A nanobody against ribosome-binding factor A, one variant at a time

Our target is ribosome-binding factor A from a Candidatus Acetothermia bacterium: MNPRVKARIEAEIQRELSDIIATELRDPVLKEFLPDIVGVELSANGQRATVYVFAGDEALREAVLSALARDAGFLRTELAHRMDLRRVPTLRFAWEDPLKRWPL

And here is the nanobody we start from: QVQLVESGGGLVQAGGTLKLSCAASGSVSGISSMAWYRQAPGKQRELVASIFDDGRIYYADSVKGRFTISKDNAENTLYLRMNSLKPEDTAVYYCKALVDYRGGYYDYWGQGTQVTVSS

This is the structural model for those sequences.
């Protein structure tokens, strides 16, 4: 995939998923512990997207990741409705503290 | 509409214990979760503890093992028992309710109660 196209799709996924989580999702755990999406990494074939999230406290990792995994099907469906992609990637969620990421 | 009134704040010595209360009134049947947040001077508001209507409880790492959240459903009152208090626990403590109403979630906040822990 063209690196510029990949980066554009990654940025668009980040924007759209952030909005879906904030406005469309009916999961009280994610409403209470609203995570920030700090990055998106699309696979080389575009079939998978890793979504990096953080909610401000390590103690919330399991609660937030478990809720996102539970809601992944809904999130992918809403993403498909909002984006004009040939293939909508499957979603995986990972935890990443942006301050730990930055030191590099 | 939900109204939240906190009480129980005050001045306490390091190592001490304090119990906060938050009385909820109004349209309380839609409460999905209640939580304690705190804001220290010069810092952003942060989660302290949360309890959901299905009984799930979450604590911030900084208070885990020292603080206990609980709720009396008959009185619609949220509690925070704070043991082994440290000066870094000094903050205004806010009660929050998350209410599910007609397909939307709404936040309601109390006015806060000051907790000051002297060294």
């Amino acid at each position: 995939m063209n690196p510029r196209v990949k980066a554009r799709i990654e940025a668009e996924i980040q924007r759209e998923l952030s909005d879906i989580i904030a406005t469309e999702l009916r999961d009280p755990v994610l409403k209470e512990f609203l995570p920030d999406i700090v990055g998106v990494e699309l696979s080389a074939n575009g079939q998978r997207a890793t979504v990096y999230v953080f909610a401000g406290d390590e103690a919330l990792r399991e609660a937030v990741l478990s809720a996102l995994a539970r809601d992944a099907g809904f999130l992918r469906t809403e993403l498909a409705h909002r984006m004009d992609l040939r293939r909508v990637p499957t979603l995986r969620f990972a935890w990443e503290d942006p301050l730990k990421r930055w030191p590099l | 509409q939900v109204q939240l009134v906190e009480s129980g704040g005050g001045l306490v010595q390091a190592g001490g214990t304090l119990k906060l209360s938050c009385a909820a009134s109004g349209s309380v049947s839609g409460i999905s979760s209640m939580a304690w947040y705190r804001q220290a001077p010069g810092k952003q508001r942060e989660l302290v503890a949360s309890i959901f209507d299905d009984g799930r409880i979450y604590y911030a790492d900084s208070v885990k093992g020292r603080f206990t959240i609980s709720k009396d459903n008959a009185e619609n009152t949220l509690y925070l028992r704070m043991n082994s208090l440290k000066p870094e626990d000094t903050a205004v403590y806010y009660c929050k309710a998350l209410v599910d109403y007609r397909g939307g979630y709404y936040d309601y906040w109390g006015q806060g109660t000051q907790v000051t822990v002297s060294s």

The site is a patch of helix and loop. It offers the nonpolar side chains of Pro28, Val29 and Phe33, with Ala59, Leu60 and Ala63 nearby, and the charges of Arg26, Lys31 and Glu32. Numbering runs sequentially along each chain, with no antibody scheme applied.

Every structure and outcome here is a prediction, and no affinity has been measured. Replacements are always in the binder, and we compare each variant with the parent, meaning the best design so far.

We begin in CDR2 with serine in place of Asp54, and computed binding goes down. Asp54 makes no lasting contact with the target, yet the variant cannot be placed reliably. The contacts don't explain this, and we keep the starting design.

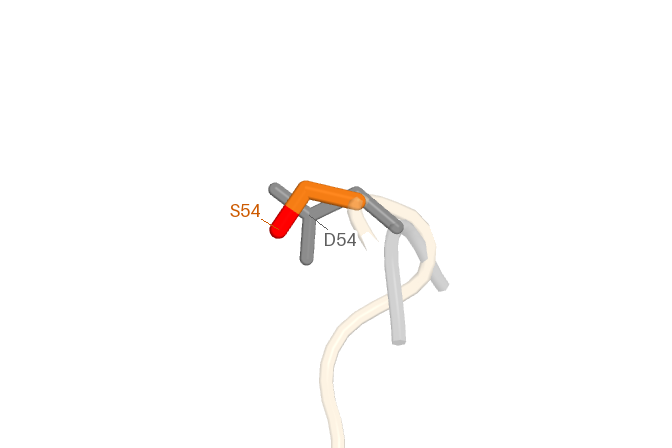
Serine in place of Asp54, with old side chains gray, new ones orange and target residues blue, though none is near enough to draw here. Here and below, any dashes link polar atoms that lie close in one sampled model; only those that persist from model to model count as bonds in the text.

Now take glycine in place of Ser33, threonine in place of Phe52 and proline in place of Tyr58. Computed binding goes down sharply, with no dependable pose. In the parent, Ser33 hydrogen-bonds to the target's Glu32, Phe52 lies against its Pro28, Val29, Glu32 and Phe33, and Tyr58 meets its Phe33 and Ala63. Two rings and a hydroxyl vanish together, so we can't divide the blame.

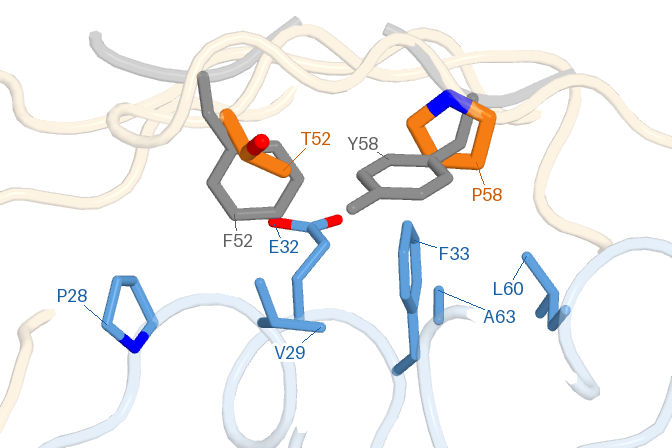
Threonine for Phe52 and proline for Tyr58, overlaid on the parent's pose near the target's Pro28, Val29, Phe33 and Ala63.

With leucine in place of Phe52, aspartate in place of Tyr58 and phenylalanine in place of Tyr105, computed binding again goes far down. No clear pose emerges. Tyr105 rests on the target's Arg26, Pro28 and Lys31, and phenylalanine at least preserves its ring. The likelier costs are a smaller side chain at 52 and a charge beside the target's Phe33.

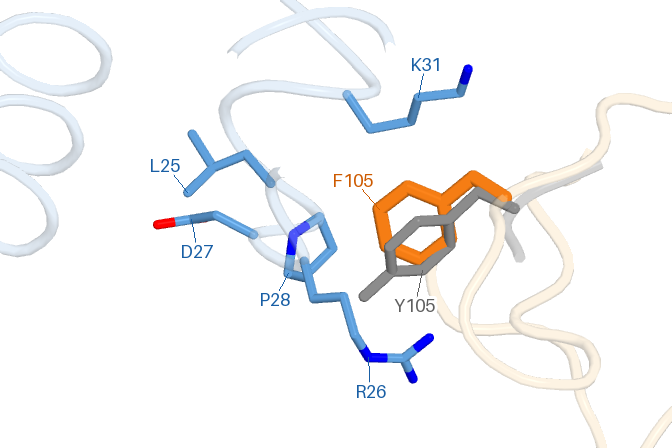
Phenylalanine for Tyr105, overlaid on the parent's pose by the target's Arg26, Pro28 and Lys31.

Next come glutamine in place of Ala35 and threonine in place of Ser50. Computed binding goes down a long way, and the pose becomes uncertain. Ala35 just grazes the target's Glu32, while Ser50 sits against its Phe33. Both replacements add bulk, so crowding is a plausible reason.

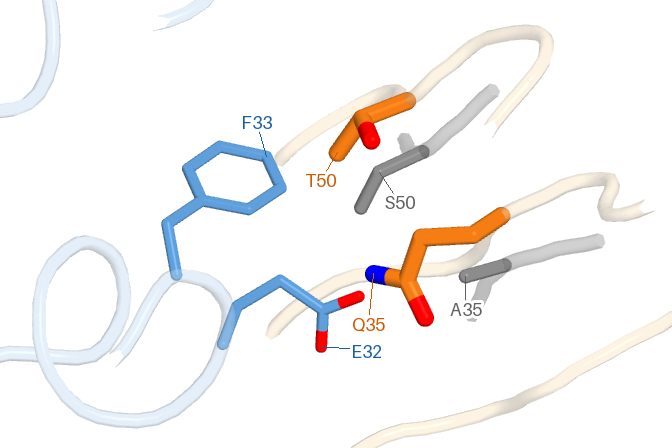
Glutamine for Ala35 and threonine for Ser50, with the target's Glu32 and Phe33.

Isoleucine in place of Ala35, together with serine in place of Leu98, sends computed binding steeply down. We get no trustworthy pose. Leu98, in CDR3, covers the target's Pro28 and Lys31, which serine is probably too short to do. Isoleucine also brings a branched hydrocarbon toward the charge of Glu32, and either could hurt.

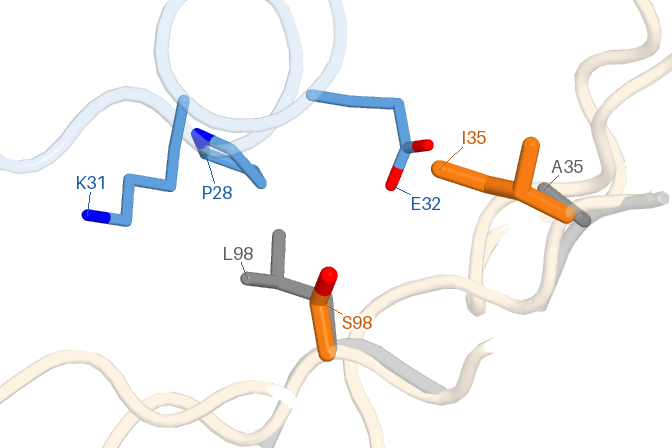
Isoleucine for Ala35 and serine for Leu98, overlaid on the parent's pose near the target's Pro28, Lys31 and Glu32.

The next variant has serine in place of Asp54, valine in place of Tyr58 and arginine in place of Gly104. Computed binding goes up. Valine keeps the contact with the target's Phe33 but gives up Ala63, so position 58 can manage without a ring. Ser54 still has no steady partner, and Arg104, like the glycine, only brushes the target's Arg26.

Around them, the interface shifts. The binder's Arg56 now leans on Ala63 and its Lys96 on Glu32, while its Ser33 loses the hydrogen bond to Glu32, Leu47 leaves Leu60, and Ser50 eases away from Phe33. We can't credit any one replacement, especially as Ser54 alone was unfavorable. All three go into the new parent.

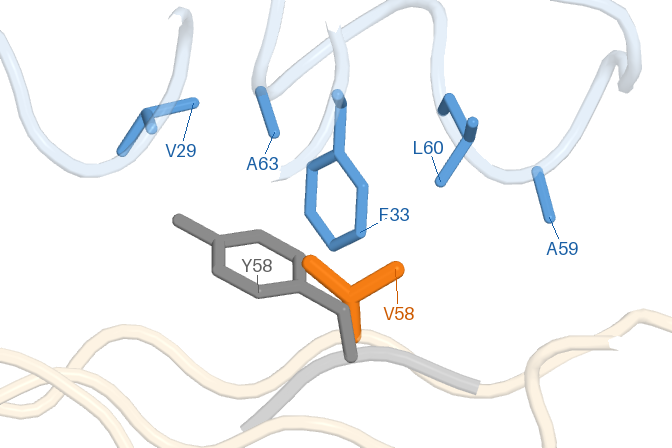
Valine for Tyr58, with the target's Phe33, Leu60 and Ala63.

On this parent we put leucine in place of Phe52 and leucine in place of Arg56. Computed binding goes down heavily, without a reliable pose. Arg56 was resting on the target's Ala63, whereas Phe52 spanned the surface from Pro28 to Phe33. Leucine is nonpolar too, but may be a poor substitute for that broad, flat face.

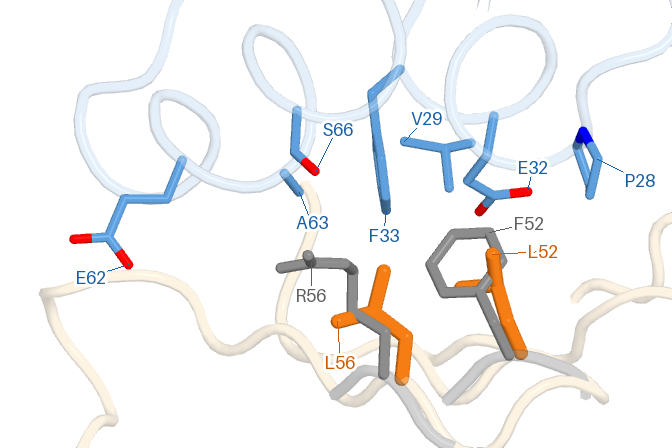
Leucines for Phe52 and Arg56, near the target's Pro28, Val29, Phe33 and Ala63.

What about histidine in place of Ser33 and isoleucine in place of Phe52? Computed binding goes far down, and the binder finds no settled position. Ser33 by now makes only glancing contact with the target's Glu32. Histidine may crowd that spot, and isoleucine once more removes the ring at 52.

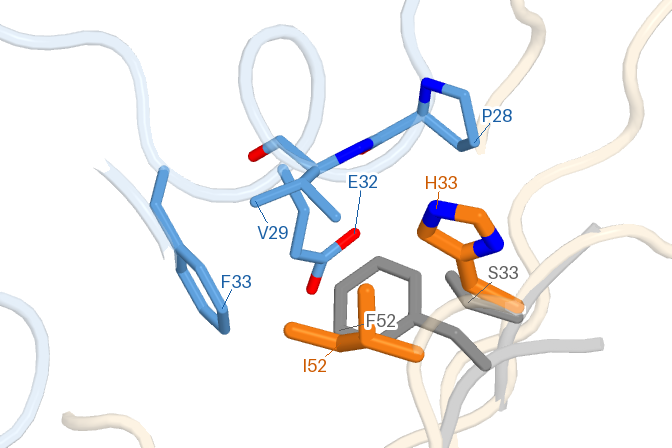
Histidine for Ser33 and isoleucine for Phe52, overlaid on the parent's pose by the target's Pro28, Val29, Glu32 and Phe33.

In CDR1, we try alanine in place of Ser33 and asparagine in place of Ala35, and computed binding goes up. Both old residues only skimmed the target's Glu32. Ala33 has no steady contact, but Asn35 forms a hydrogen bond to that glutamate. An amide suits a carboxylate, and asparagine, shorter than the glutamine we saw earlier, may fit the space better. That is an inference, since the replacements arrive as a pair. We carry both forward.

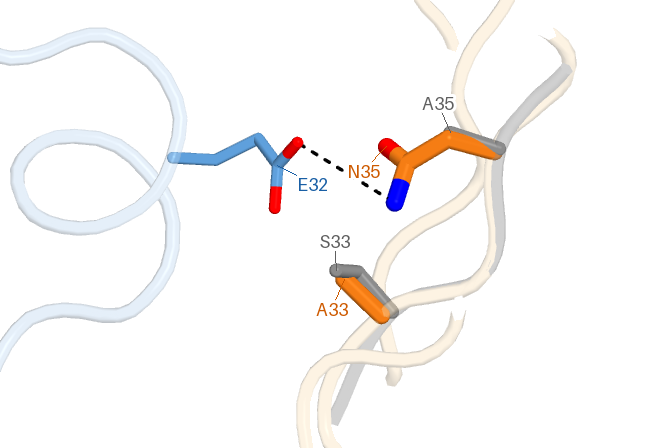
Alanine for Ser33 and asparagine for Ala35, beside the target's Glu32.

Phenylalanine in place of Ser50 and leucine in place of Phe52 come next. Computed binding goes down sharply, and no pose is convincing. Ser50 lies at the edge of the target's Phe33, where a ring may have no room. It does not seem to make up for the ring removed from 52.

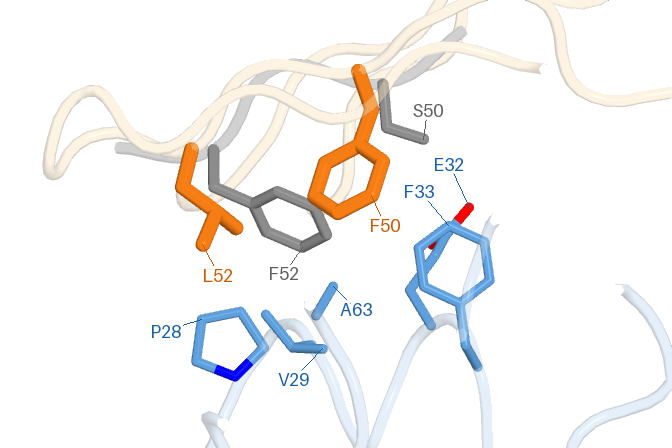
Phenylalanine for Ser50 and leucine for Phe52, with the target's Pro28, Val29, Glu32 and Phe33.

With tyrosine in place of Phe52 and aspartate in place of Tyr59, computed binding goes down by a wide margin. The placement is again unreliable, although the ring at 52 survives. Its new hydroxyl may sit badly on a mostly nonpolar patch. Or the trouble may be the new charge where the binder's Tyr59 lightly touched the target's Ala59.

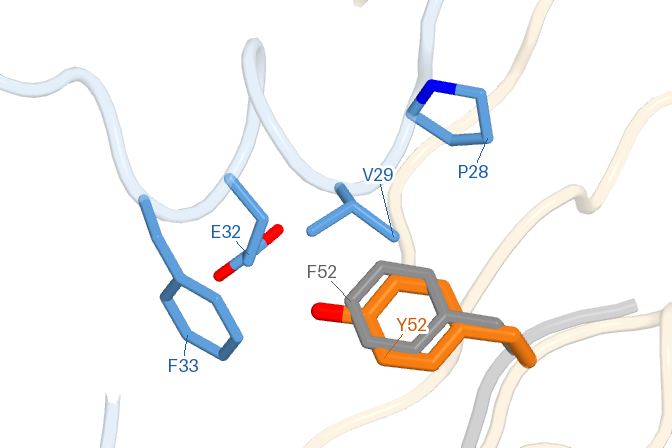
Tyrosine for Phe52, overlaid on the parent's pose against the target's Pro28, Val29, Glu32 and Phe33.

Consider serine in place of Asn35, serine in place of Asp100 and leucine in place of Gly103. Computed binding goes down. Ser35 still hydrogen-bonds to the target's Glu32, so the larger changes are around its Arg26. The salt bridge from Asp100 disappears, and the backbone hydrogen bond from Gly103 gives way to a leucine resting on the arginine. The binder's Tyr105 gains a hydrogen bond to the Arg26 backbone, while its Ser32 loses touch with Pro28. The lost polar pairings may outweigh the gains.

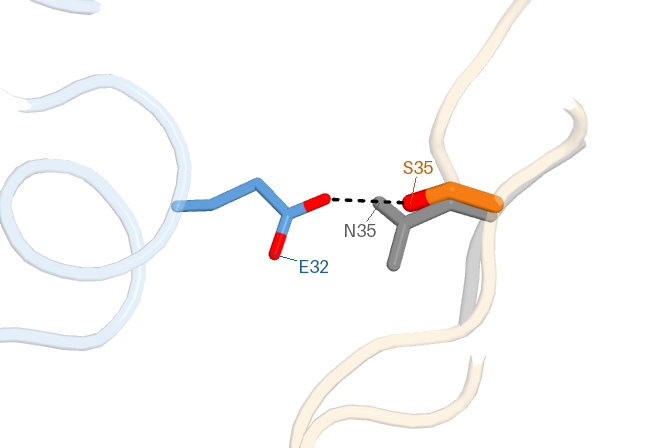
Serine for Asn35, next to the target's Glu32.

Then we have alanine in place of Asn35 and valine in place of Asp53. Computed binding goes a long way down, leaving no dependable pose. Alanine cannot make the hydrogen bond to the target's Glu32, but earlier parents docked with alanine here. So the change at Asp53 may matter too, though its faint contact with the target's Pro28 doesn't tell us why.

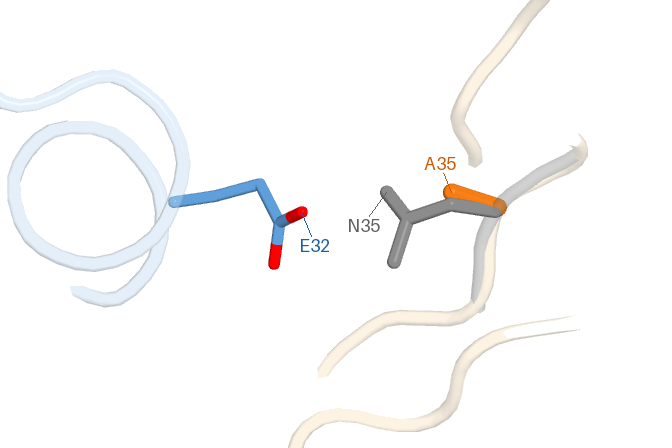
Alanine for Asn35, overlaid on the parent's pose beside the target's Glu32.

Here is leucine in place of Arg56, on its own. Computed binding goes up. In this parent the arginine lies on the target's Ala63 and hydrogen-bonds to its Ser66, while leucine only brushes Val29 and Ala63. Lighter contact doesn't explain a gain, though an uncharged side chain may suit this nonpolar edge. Leu56 joins the parent. Its earlier pairing with Leu52, on a slightly different background, now points more firmly to the loss of Phe52 as the cost.

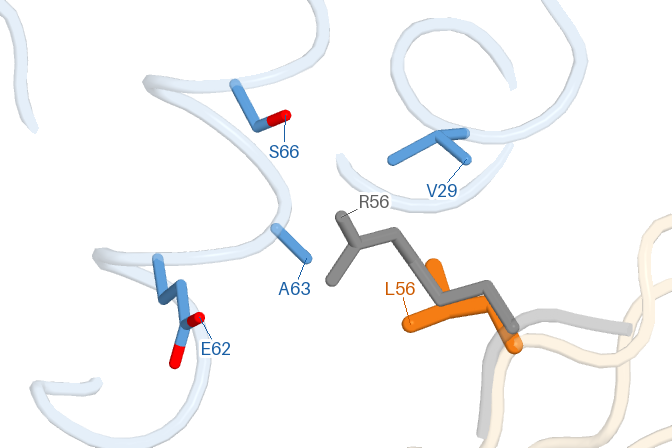
Leucine for Arg56, with the target's Val29, Ala63 and Ser66.

We follow with methionine in place of Phe52, arginine in place of Leu56 and leucine in place of Val58. Down goes computed binding, steeply, and the pose is lost. This undoes the previous gain and alters two side chains that meet the target's Phe33. Flexible methionine probably can't stand in for the rigid ring, though we don't see it alone.

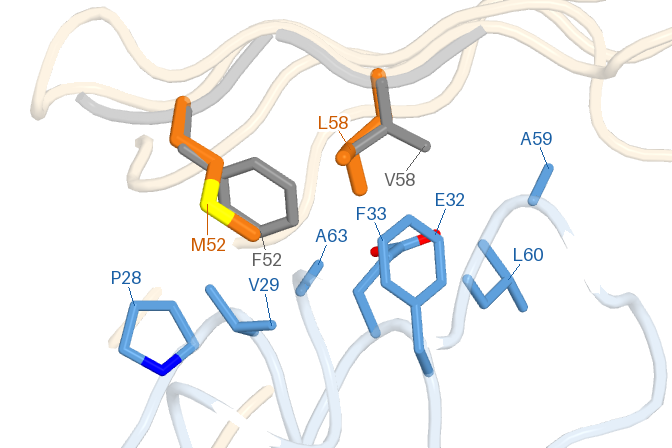
Methionine for Phe52 and leucine for Val58, overlaid on the parent's pose near the target's Val29, Phe33 and Leu60.

Now put alanine in place of Leu98, with nothing else changed. Computed binding goes far down. Leucine lay across the target's Pro28 and Lys31, and alanine reaches neither, merely grazing Glu32. Here the cost belongs to one position, most likely because nonpolar contact with the proline ring and the lysine's carbon chain is gone.

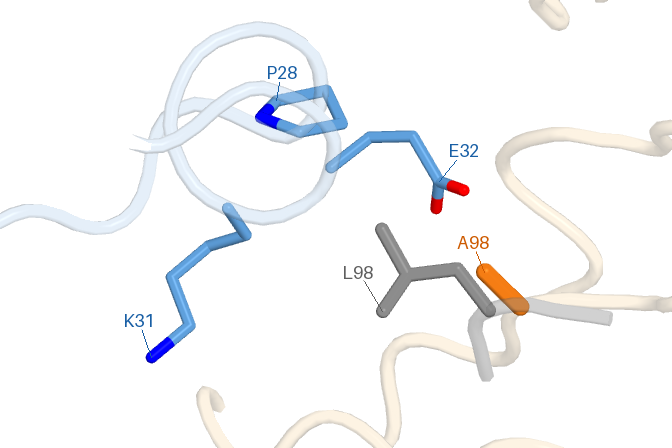
Alanine for Leu98, with the target's Pro28, Lys31 and Glu32.

With threonine in place of Ser50, proline in place of Leu56 and arginine in place of Leu98, computed binding goes down sharply. No reliable pose remains. Ser50 and Leu56 had only light contacts, though proline could distort CDR2. Arginine replaces the leucine's close fit with a positive charge beside the target's Lys31, which makes it a natural suspect.

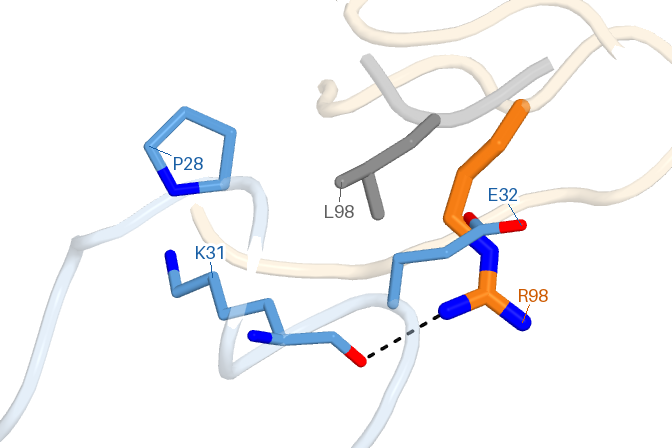
Arginine for Leu98, near the target's Pro28, Lys31 and Glu32.

The best design, then, is the one that gained Leu56 as a single replacement: QVQLVESGGGLVQAGGTLKLSCAASGSVSGISAMNWYRQAPGKQRELVASIFDSGLIVYADSVKGRFTISKDNAENTLYLRMNSLKPEDTAVYYCKALVDYRGRYYDYWGQGTQVTVSS

It carries Ala33, Asn35, Ser54, Leu56, Val58 and Arg104. Its modelled interface is confident, and its computed binding is far above the starting design's.

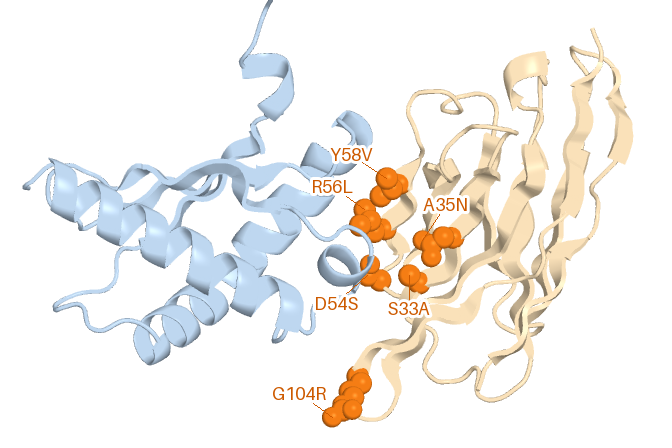
The final complex, with the target pale blue, the binder pale orange and side chains that differ from the start as orange spheres.

So what does this target want? The predictions favor a nonpolar core: the binder's Phe52 over Pro28, Val29, Glu32 and Phe33, its Leu47 and Val58 against Phe33, and its Leu98 and Tyr105 on Pro28 and Lys31. The case for Leu98 is direct. Computed binding also goes down in every variant lacking Phe52, though always alongside other replacements.

Around that core, they favor polar partners. The target's Glu32 takes a hydrogen bond from Tyr37 and a salt bridge from Lys96, and the backbone of its Arg26 takes a hydrogen bond from Tyr105. A small polar residue at 35 and the pair Asp100 and Gly103 look worth keeping, although their earlier bonds are not evident in the final model. At 56, leucine is preferred to arginine.

And they argue against shrinking Leu98 or exchanging Phe52 and, more tentatively, against adding bulk at 33 or 50 or putting charge against the nonpolar patch.